Mutating a nanobody against a DUF3298 domain-containing protein

The starting design is a 126-residue nanobody (VHH) directed at a DUF3298 domain-containing protein from a Bacteroidales bacterium. Every structure and binding outcome here comes from computation, and nothing has been measured.

Target sequence: MSYETVKNYVLDLSSGELMSEGDIFSAGYDLALRPILQNALLEANDVKSIQELEDLGFFGVDEIMPNKNFLITDKGITYTFNKGEYSAYQLQIPQVFIPYPAVRSLLRENSIVSKLFRQQ

Starting nanobody: QVQLVESGGGLVQAGGSLRLSCAASGRTFSTYNMGWFRQAQGKEREFVATISADDDSTYYTNSVKGRFTISRDDATNTVYLQMNSLKPEDTAIYYCAARRFTIRRYGTLPSDYNYWGQGTQVTVSS

Backbone model:
Amino acid sequence: MSYETVKNYVLDLSSGELMSEGDIFSAGYDLALRPILQNALLEANDVKSIQELEDLGFFGVDEIMPNKNFLITDKGITYTFNKGEYSAYQLQIPQVFIPYPAVRSLLRENSIVSKLFRQQ
Amino acid sequence: QVQLVESGGGLVQAGGSLRLSCAASGRTFSTYNMGWFRQAQGKEREFVATISADDDSTYYTNSVKGRFTISRDDATNTVYLQMNSLKPEDTAIYYCAARRFTIRRYGTLPSDYNYWGQGTQVTVSS
Repeated sequence: MSYETVKNYVLDLSSGELMSEGDIFSAGYDLALRPILQNALLEANDVKSIQELEDLGFFGVDEIMPNKNFLITDKGITYTFNKGEYSAYQLQIPQVFIPYPAVRSLLRENSIVSKLFRQQ
Repeated sequence: QVQLVESGGGLVQAGGSLRLSCAASGRTFSTYNMGWFRQAQGKEREFVATISADDDSTYYTNSVKGRFTISRDDATNTVYLQMNSLKPEDTAIYYCAARRFTIRRYGTLPSDYNYWGQGTQVTVSS
């Protein structure tokens, strides 16, 4: 039996370059995003605690880190965590959506993402 | 947890218009994909329209495309269905539904959705 994985790439059409998390977020974002990612997982799974996530088959969520596997959308940023990163293989691939207001303080001032947020 | 309440249903002549509203309670409304389904007497619940959380992209069942418009307002936690050029075949109970976020294809099956409203009746007379 085969298992799907998802790998996302973001291309800045104006520059022709691939975007990284460092192009979007200010320094220190990796630790600052942890509570935001934890909350996004709790909400995506309709539970209230990391223990409840563990009961569903998640693991290591208390030390979750952004994994570079993101997409930029008009209203926010999505993250995909492939099976085995923080979840058992029987779970659907975890995906979370983070609206720009939730990360406003972490956005780099002059990024394309900051421009998309201001248009909201 | 998301609670959904539909309103705006009623009796309308064929060719007329109605606007349905779905009020959502819950601080996570902006992260849910939202949809409308309908159920005519004696039939299964069927997909009508969906709108995504991440970019407001929309998808419609063929029979309503061009006549119905789904929209959302995250500031007021409300989803709308503008129904124009109504036909007797549009007569049904209309349900608002919410789906946990995913970037995969739009959810067009009732089993794709996690939360449901109680429904509002739309009756289109000939």

Residues are numbered sequentially along each chain, without an antibody numbering scheme. The binder lies across the target's strands, with Thr31 (CDR1), Ala53 and Asp54 (CDR2) and Phe101 (CDR3) gathered around target Phe97. In CDR3, Thr102 and Ile103 hydrogen-bond to target Gln95. On one flank, binder Asp56 and Asp74 form salt bridges with target Lys75. On the other, binder Arg27 pairs with target Glu43 in a helix, and binder Tyr115 hydrogen-bonds to target Asp46 in a loop.

Each candidate is built on and compared with the baseline, the best design up to that point.

1. The predicted outcome of p.Ala53Thr with p.Asp56Thr, both in CDR2, is a large loss of binding. In the baseline, Ala53 rests against target Phe97 and Asp56 pairs with target Lys75. The candidate cannot be placed reliably on the target, so its contacts are unknown. Threonine adds branched bulk at 53 and removes the charge at 56, and either could be responsible. Both mutations are dropped.

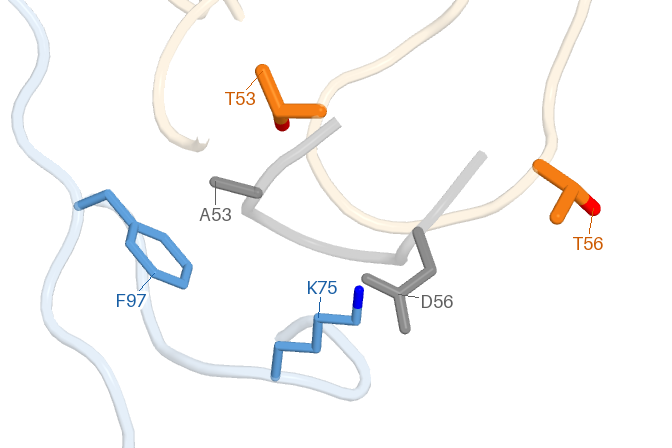
The binder mutations p.Ala53Thr and p.Asp56Thr are shown with target Lys75 and Phe97, with old side chains in gray, new ones in orange and target residues in blue. The close-ups each come from a single predicted structure, whose polar contacts are dashed; a bond that most other predictions lack is treated as absent in the text.

2. With p.Asp54Ser in CDR2, the binder is expected to track the baseline closely. Like aspartate, serine lies against target Thr73 and Phe97 and keeps the hydrogen bonds involving the backbone at Thr73 and Lys75. The negative charge therefore seems dispensable here. With nothing gained, Asp54 stays.

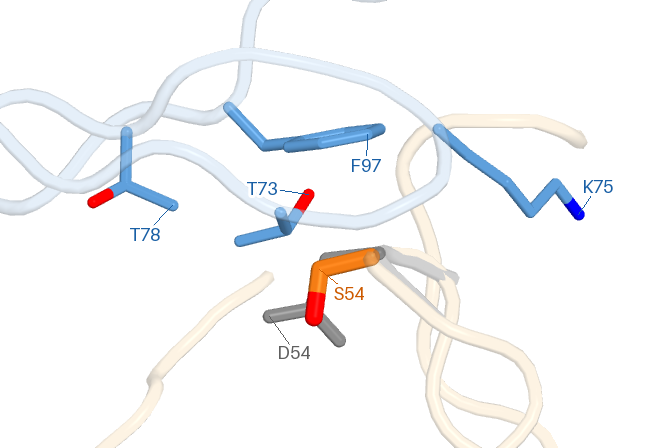
Binder position 54 is shown for p.Asp54Ser, with target Thr73, Lys75, Thr78 and Phe97.

3. In the p.Ser30Leu variant, predicted recognition of the target is better. Ser30 in CDR1 only grazes target Phe97 and Pro99, whereas leucine settles against Pro99. A longer, nonpolar side chain suits the proline ring, which probably outweighs the contact that binder Phe101 loses with target Val96. This candidate becomes the baseline.

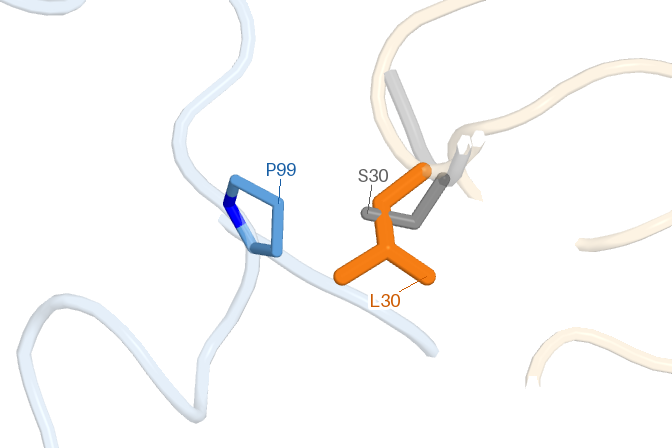
The binder mutation p.Ser30Leu is shown beside target Pro99.

4. Following p.Arg104Thr and p.Tyr115Val in CDR3, the modeled complex shows impaired binding. Beforehand, Arg104 only brushes target Gln95, while Tyr115 hydrogen-bonds to target Asp46. No trustworthy arrangement emerges for the candidate. Valine cannot make tyrosine's hydrogen bond and threonine removes a positive charge, but the two effects cannot be separated. The baseline stands.

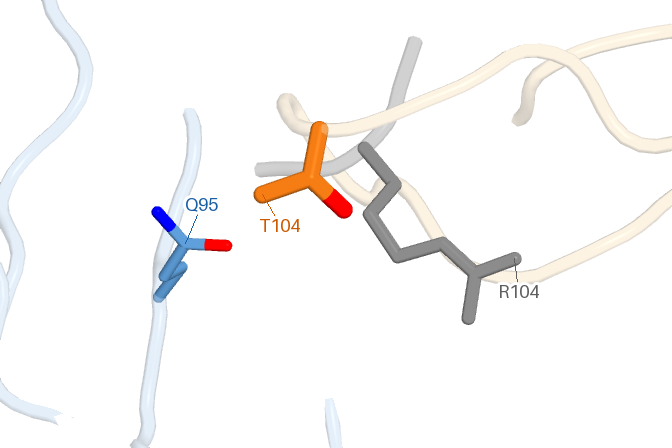
A close-up of p.Arg104Thr shows binder position 104 with target Gln95.

5. What is modeled here is p.Thr102Tyr in CDR3, and it appears to impair binding. In this baseline, Thr102 has only a glancing contact with target Gln95. Tyrosine skims Gln92 and Gln95 without settling on either, so the ring may be bulk that the loop must accommodate for no return. It is not kept.

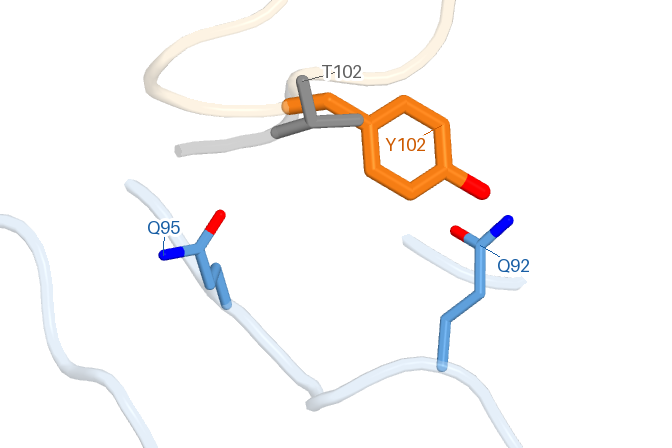
The binder mutation p.Thr102Tyr is shown with target Gln92 and Gln95.

6. As far as predicted binding goes, p.Ala53Ser in CDR2 is strongly detrimental. Alanine's methyl group sits against target Phe97, and with serine the binder has no dependable placement. Since only a hydroxyl is added, the site seems to tolerate little extra size or polarity. That suggests threonine at 53 could have been enough to spoil candidate 1. Ala53 stays.

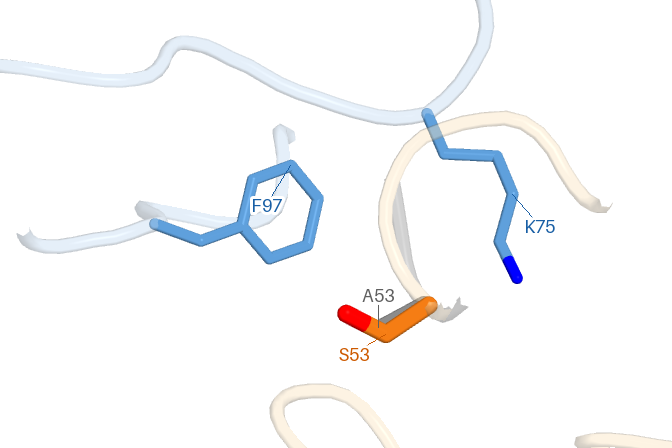
Binder position 53 is shown for p.Ala53Ser, with target Lys75 and Phe97.

7. The computed outcome of p.Thr102Gly in CDR3 is a gain in binding. Glycine, like threonine, hardly meets target Gln95, and the differences lie elsewhere. Binder Phe101 regains target Val96, Ala53 gains a backbone hydrogen bond with target Lys75, and Asp55 reaches target Thr73. Meanwhile, binder Thr31 leaves Phe97, and Asp54 loses its packing against Thr73 and its backbone bond with Lys75. Removing the side chain plausibly lets the loops settle better, which also fits the poor result with tyrosine. Gly102 joins the baseline.

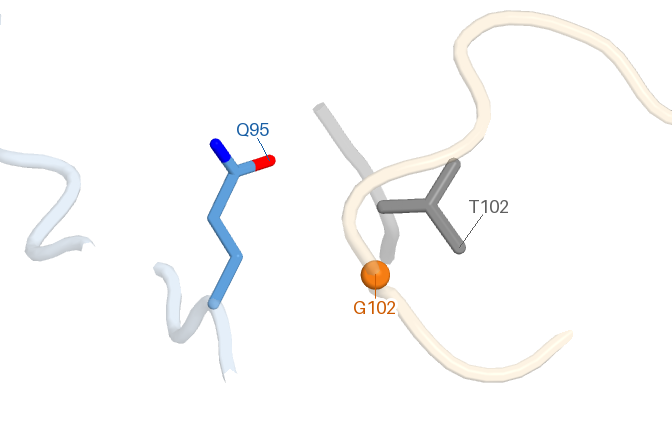
The binder mutation p.Thr102Gly is shown beside target Gln95.

8. Carrying p.Arg104Lys and p.Asn114Lys in CDR3, the binder is predicted to outbind the baseline. Position 104 has no consistent target contact before or after. Asn114 has none either, but Lys114 reaches target Asp46 and forms a salt bridge. Binder Arg100 also shifts from target Ala44 and Asn45 toward Glu43, hydrogen-bonding to its backbone. The new charge pair is an appealing explanation, although neither mutation is tested alone. Both are carried forward.

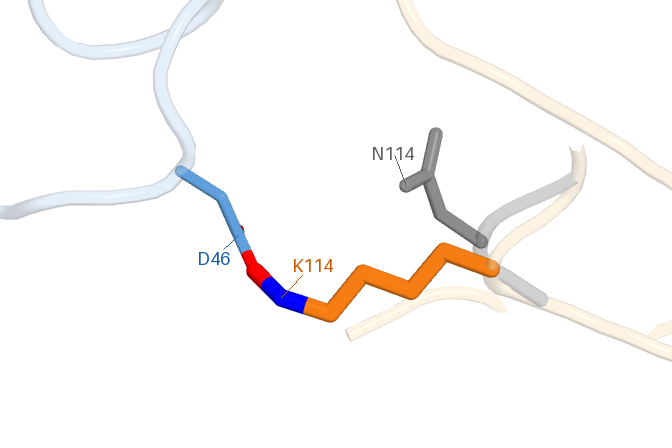
A close-up of p.Asn114Lys shows binder position 114 with target Asp46.

9. In the p.Thr31Met variant, modeled recognition of the target is much poorer. At this CDR1 position, methionine touches target Pro99 just as threonine does. However, binder Arg100 picks up target Ala40 while losing its hydrogen bond to the Glu43 backbone and its salt bridge with Asp46. Binder Ile103 also comes away from target Gln95. The longer methionine may crowd Arg100 and so disturb CDR3. The baseline keeps Thr31.

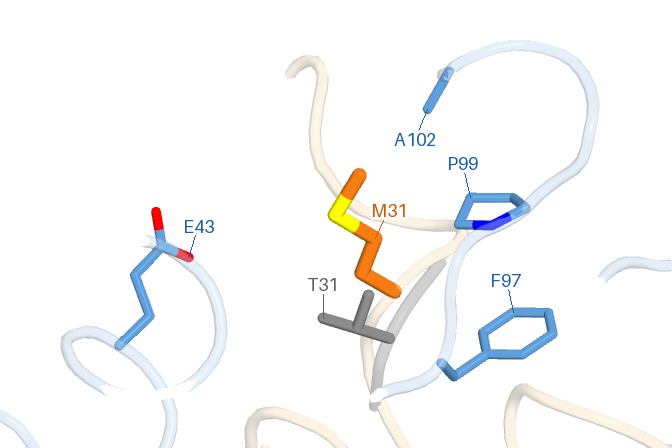
The binder mutation p.Thr31Met is shown with target Glu43, Phe97, Pro99 and Ala102.

10. Following p.Thr31Met in CDR1 and p.Lys104Asn in CDR3, the complex shows greatly impaired predicted binding. Met31 again rests on target Pro99, and Asn104 grazes target Gln92, where lysine had no lasting contact. Binder Arg100 and Ile103 lose the same interactions as in candidate 9, so methionine probably accounts for much of the harm, and asparagine does not repair it. Neither is adopted.

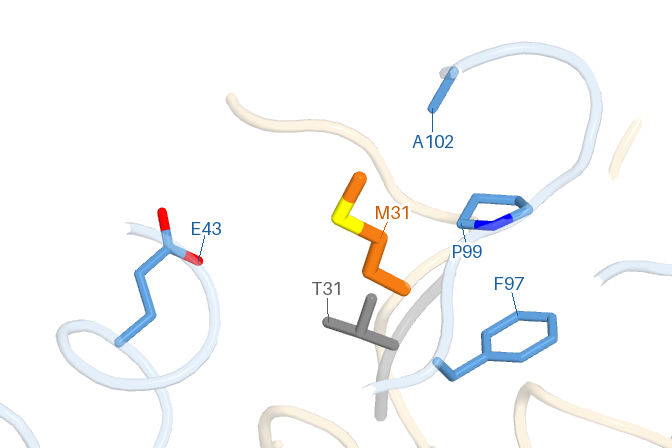
Binder position 31 is shown for p.Thr31Met, with target Glu43, Phe97, Pro99 and Ala102.

11. The mutation modeled here is p.Arg100Gly in CDR3, and it appears to leave binding about the same. Arginine lies along target Glu43, Ala44 and Asp46, with a hydrogen bond and a salt bridge, while glycine only brushes Ala44. Binder Tyr115 closes against Asp46, and Ala53 loses its packing against target Phe97. Arginine's many contacts seem to be worth little overall, perhaps because its neighbors can also engage Asp46. The baseline is unchanged.

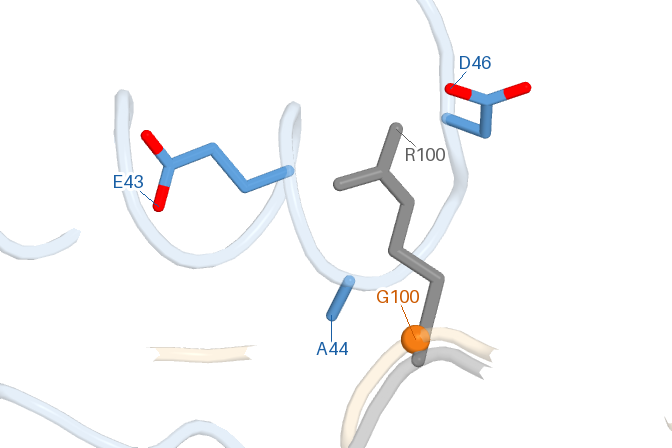
The binder mutation p.Arg100Gly is shown with target Glu43, Ala44 and Asp46.

12. For predicted binding, p.Lys104Asn alone is detrimental. This CDR3 lysine has no persistent target contact and asparagine merely skims target Gln92, so the contacts do not explain the loss. Positive charge may help at a distance on this acidic target, an idea consistent with the threonine in candidate 4 but unproven. Lys104 stays.

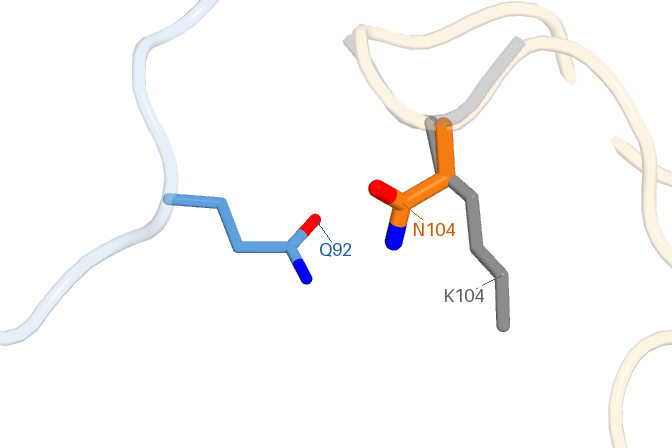
The binder mutation p.Lys104Asn is shown beside target Gln92.

13. The expected outcome of p.Ile103Asp in CDR3 is a large loss of binding. Isoleucine nestles against target Gln92, Ile93 and Gln95, whereas aspartate holds none of them. The effect spreads: binder Arg100 trades target Glu43 for the Ala44 backbone, and Lys114 loses its packing against target Asp46. A short, charged side chain probably favors water over this surface, removing an anchor for the loop. Ile103 is retained.

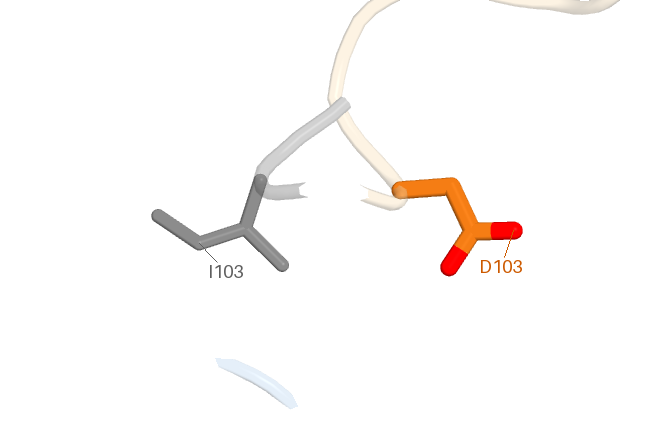
The binder mutation p.Ile103Asp is shown with the old binder laid onto the new pose and no target residue close enough to draw.

14. With p.Thr31Met in CDR1 and p.Arg100Gly in CDR3 together, the binder is predicted to outbind the baseline. Where threonine touched only target Pro99, methionine now also reaches Ala40 and Glu43. Gly100 gives up arginine's bonds and just grazes Glu43 and Ala44. Binder Tyr32 gains a hydrogen bond to Glu43, and Tyr115 presses against target Asp46. Separately, these mutations were predicted to be very harmful and neutral, so the benefit belongs to the pair. Removing arginine likely opens room beside the helix that methionine can fill. Both enter the baseline.

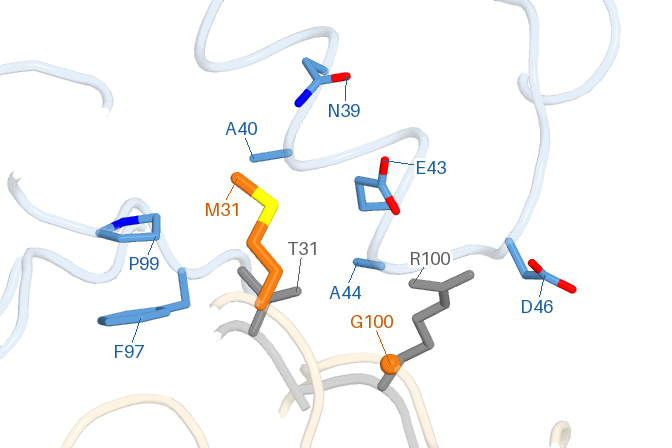
The binder mutations p.Thr31Met and p.Arg100Gly are shown with target Asn39, Ala40, Glu43, Ala44, Asp46, Phe97 and Pro99.

15. In the variant with p.Arg27Lys in CDR1 and p.Ala53Gln in CDR2, predicted recognition is much poorer. In the baseline, Arg27 forms salt bridges with target Glu43 and Asp46 and hydrogen-bonds to the Val47 backbone, while Ala53 meets target Phe97 and Lys75. The candidate's position on the target is too uncertain to read. Lysine may not bridge as many partners as arginine, and glutamine is larger and more polar than the serine that already fared badly at 53. The blame cannot be divided, and both are discarded.

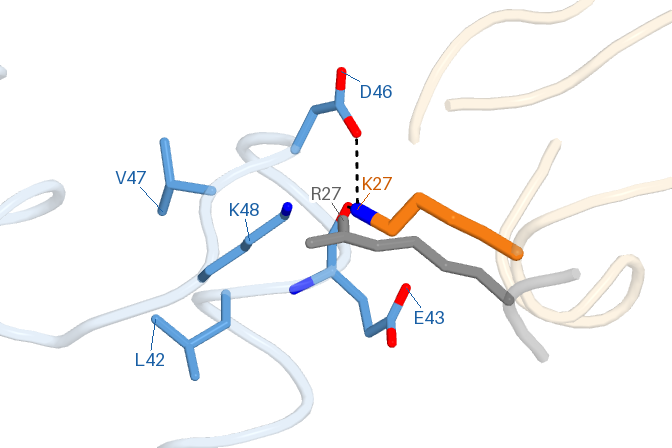
A close-up of p.Arg27Lys shows binder position 27 with target Leu42, Glu43, Asp46, Val47 and Lys48.

The best design overall is candidate 14, which carries p.Ser30Leu, p.Thr31Met, p.Arg100Gly, p.Thr102Gly, p.Arg104Lys and p.Asn114Lys. Its interface is modeled with confidence, and its predicted binding is far better than that of the starting design.

Final nanobody: QVQLVESGGGLVQAGGSLRLSCAASGRTFLMYNMGWFRQAQGKEREFVATISADDDSTYYTNSVKGRFTISRDDATNTVYLQMNSLKPEDTAIYYCAARGFGIKRYGTLPSDYKYWGQGTQVTVSS

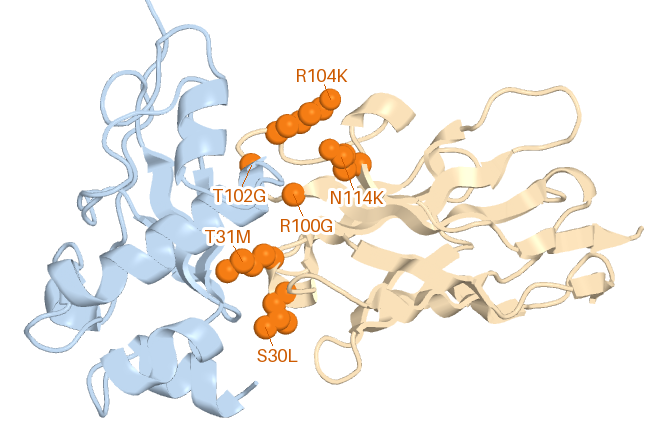
The whole final complex is shown with the target in pale blue, the binder in pale orange and the side chains that differ from the start as orange spheres.

On this target, the predictions favor nonpolar side chains over the strands and adjoining loop: binder Leu30 on target Pro99, a small Ala53 and an aromatic Phe101 on Phe97, and Ile103 against Gln92 and Gln95. Around that core, they favor complementary charges, with binder Arg27 and Lys114 facing target Glu43 and Asp46, Tyr115 hydrogen-bonding to Asp46, and binder Asp56 and Asp74 facing target Lys75. Those polar positions and Phe101 are never varied alone, so their individual worth is uncertain.

The predictions also favor leaving room, with glycine at binder position 102, and methionine at 31 only alongside glycine at 100. Binder position 54 accepts aspartate or serine, and 104 does better with lysine than asparagine. They disfavor larger or polar residues at 53, a bulky ring at 102, aspartate at 103, and Met31 while Arg100 remains.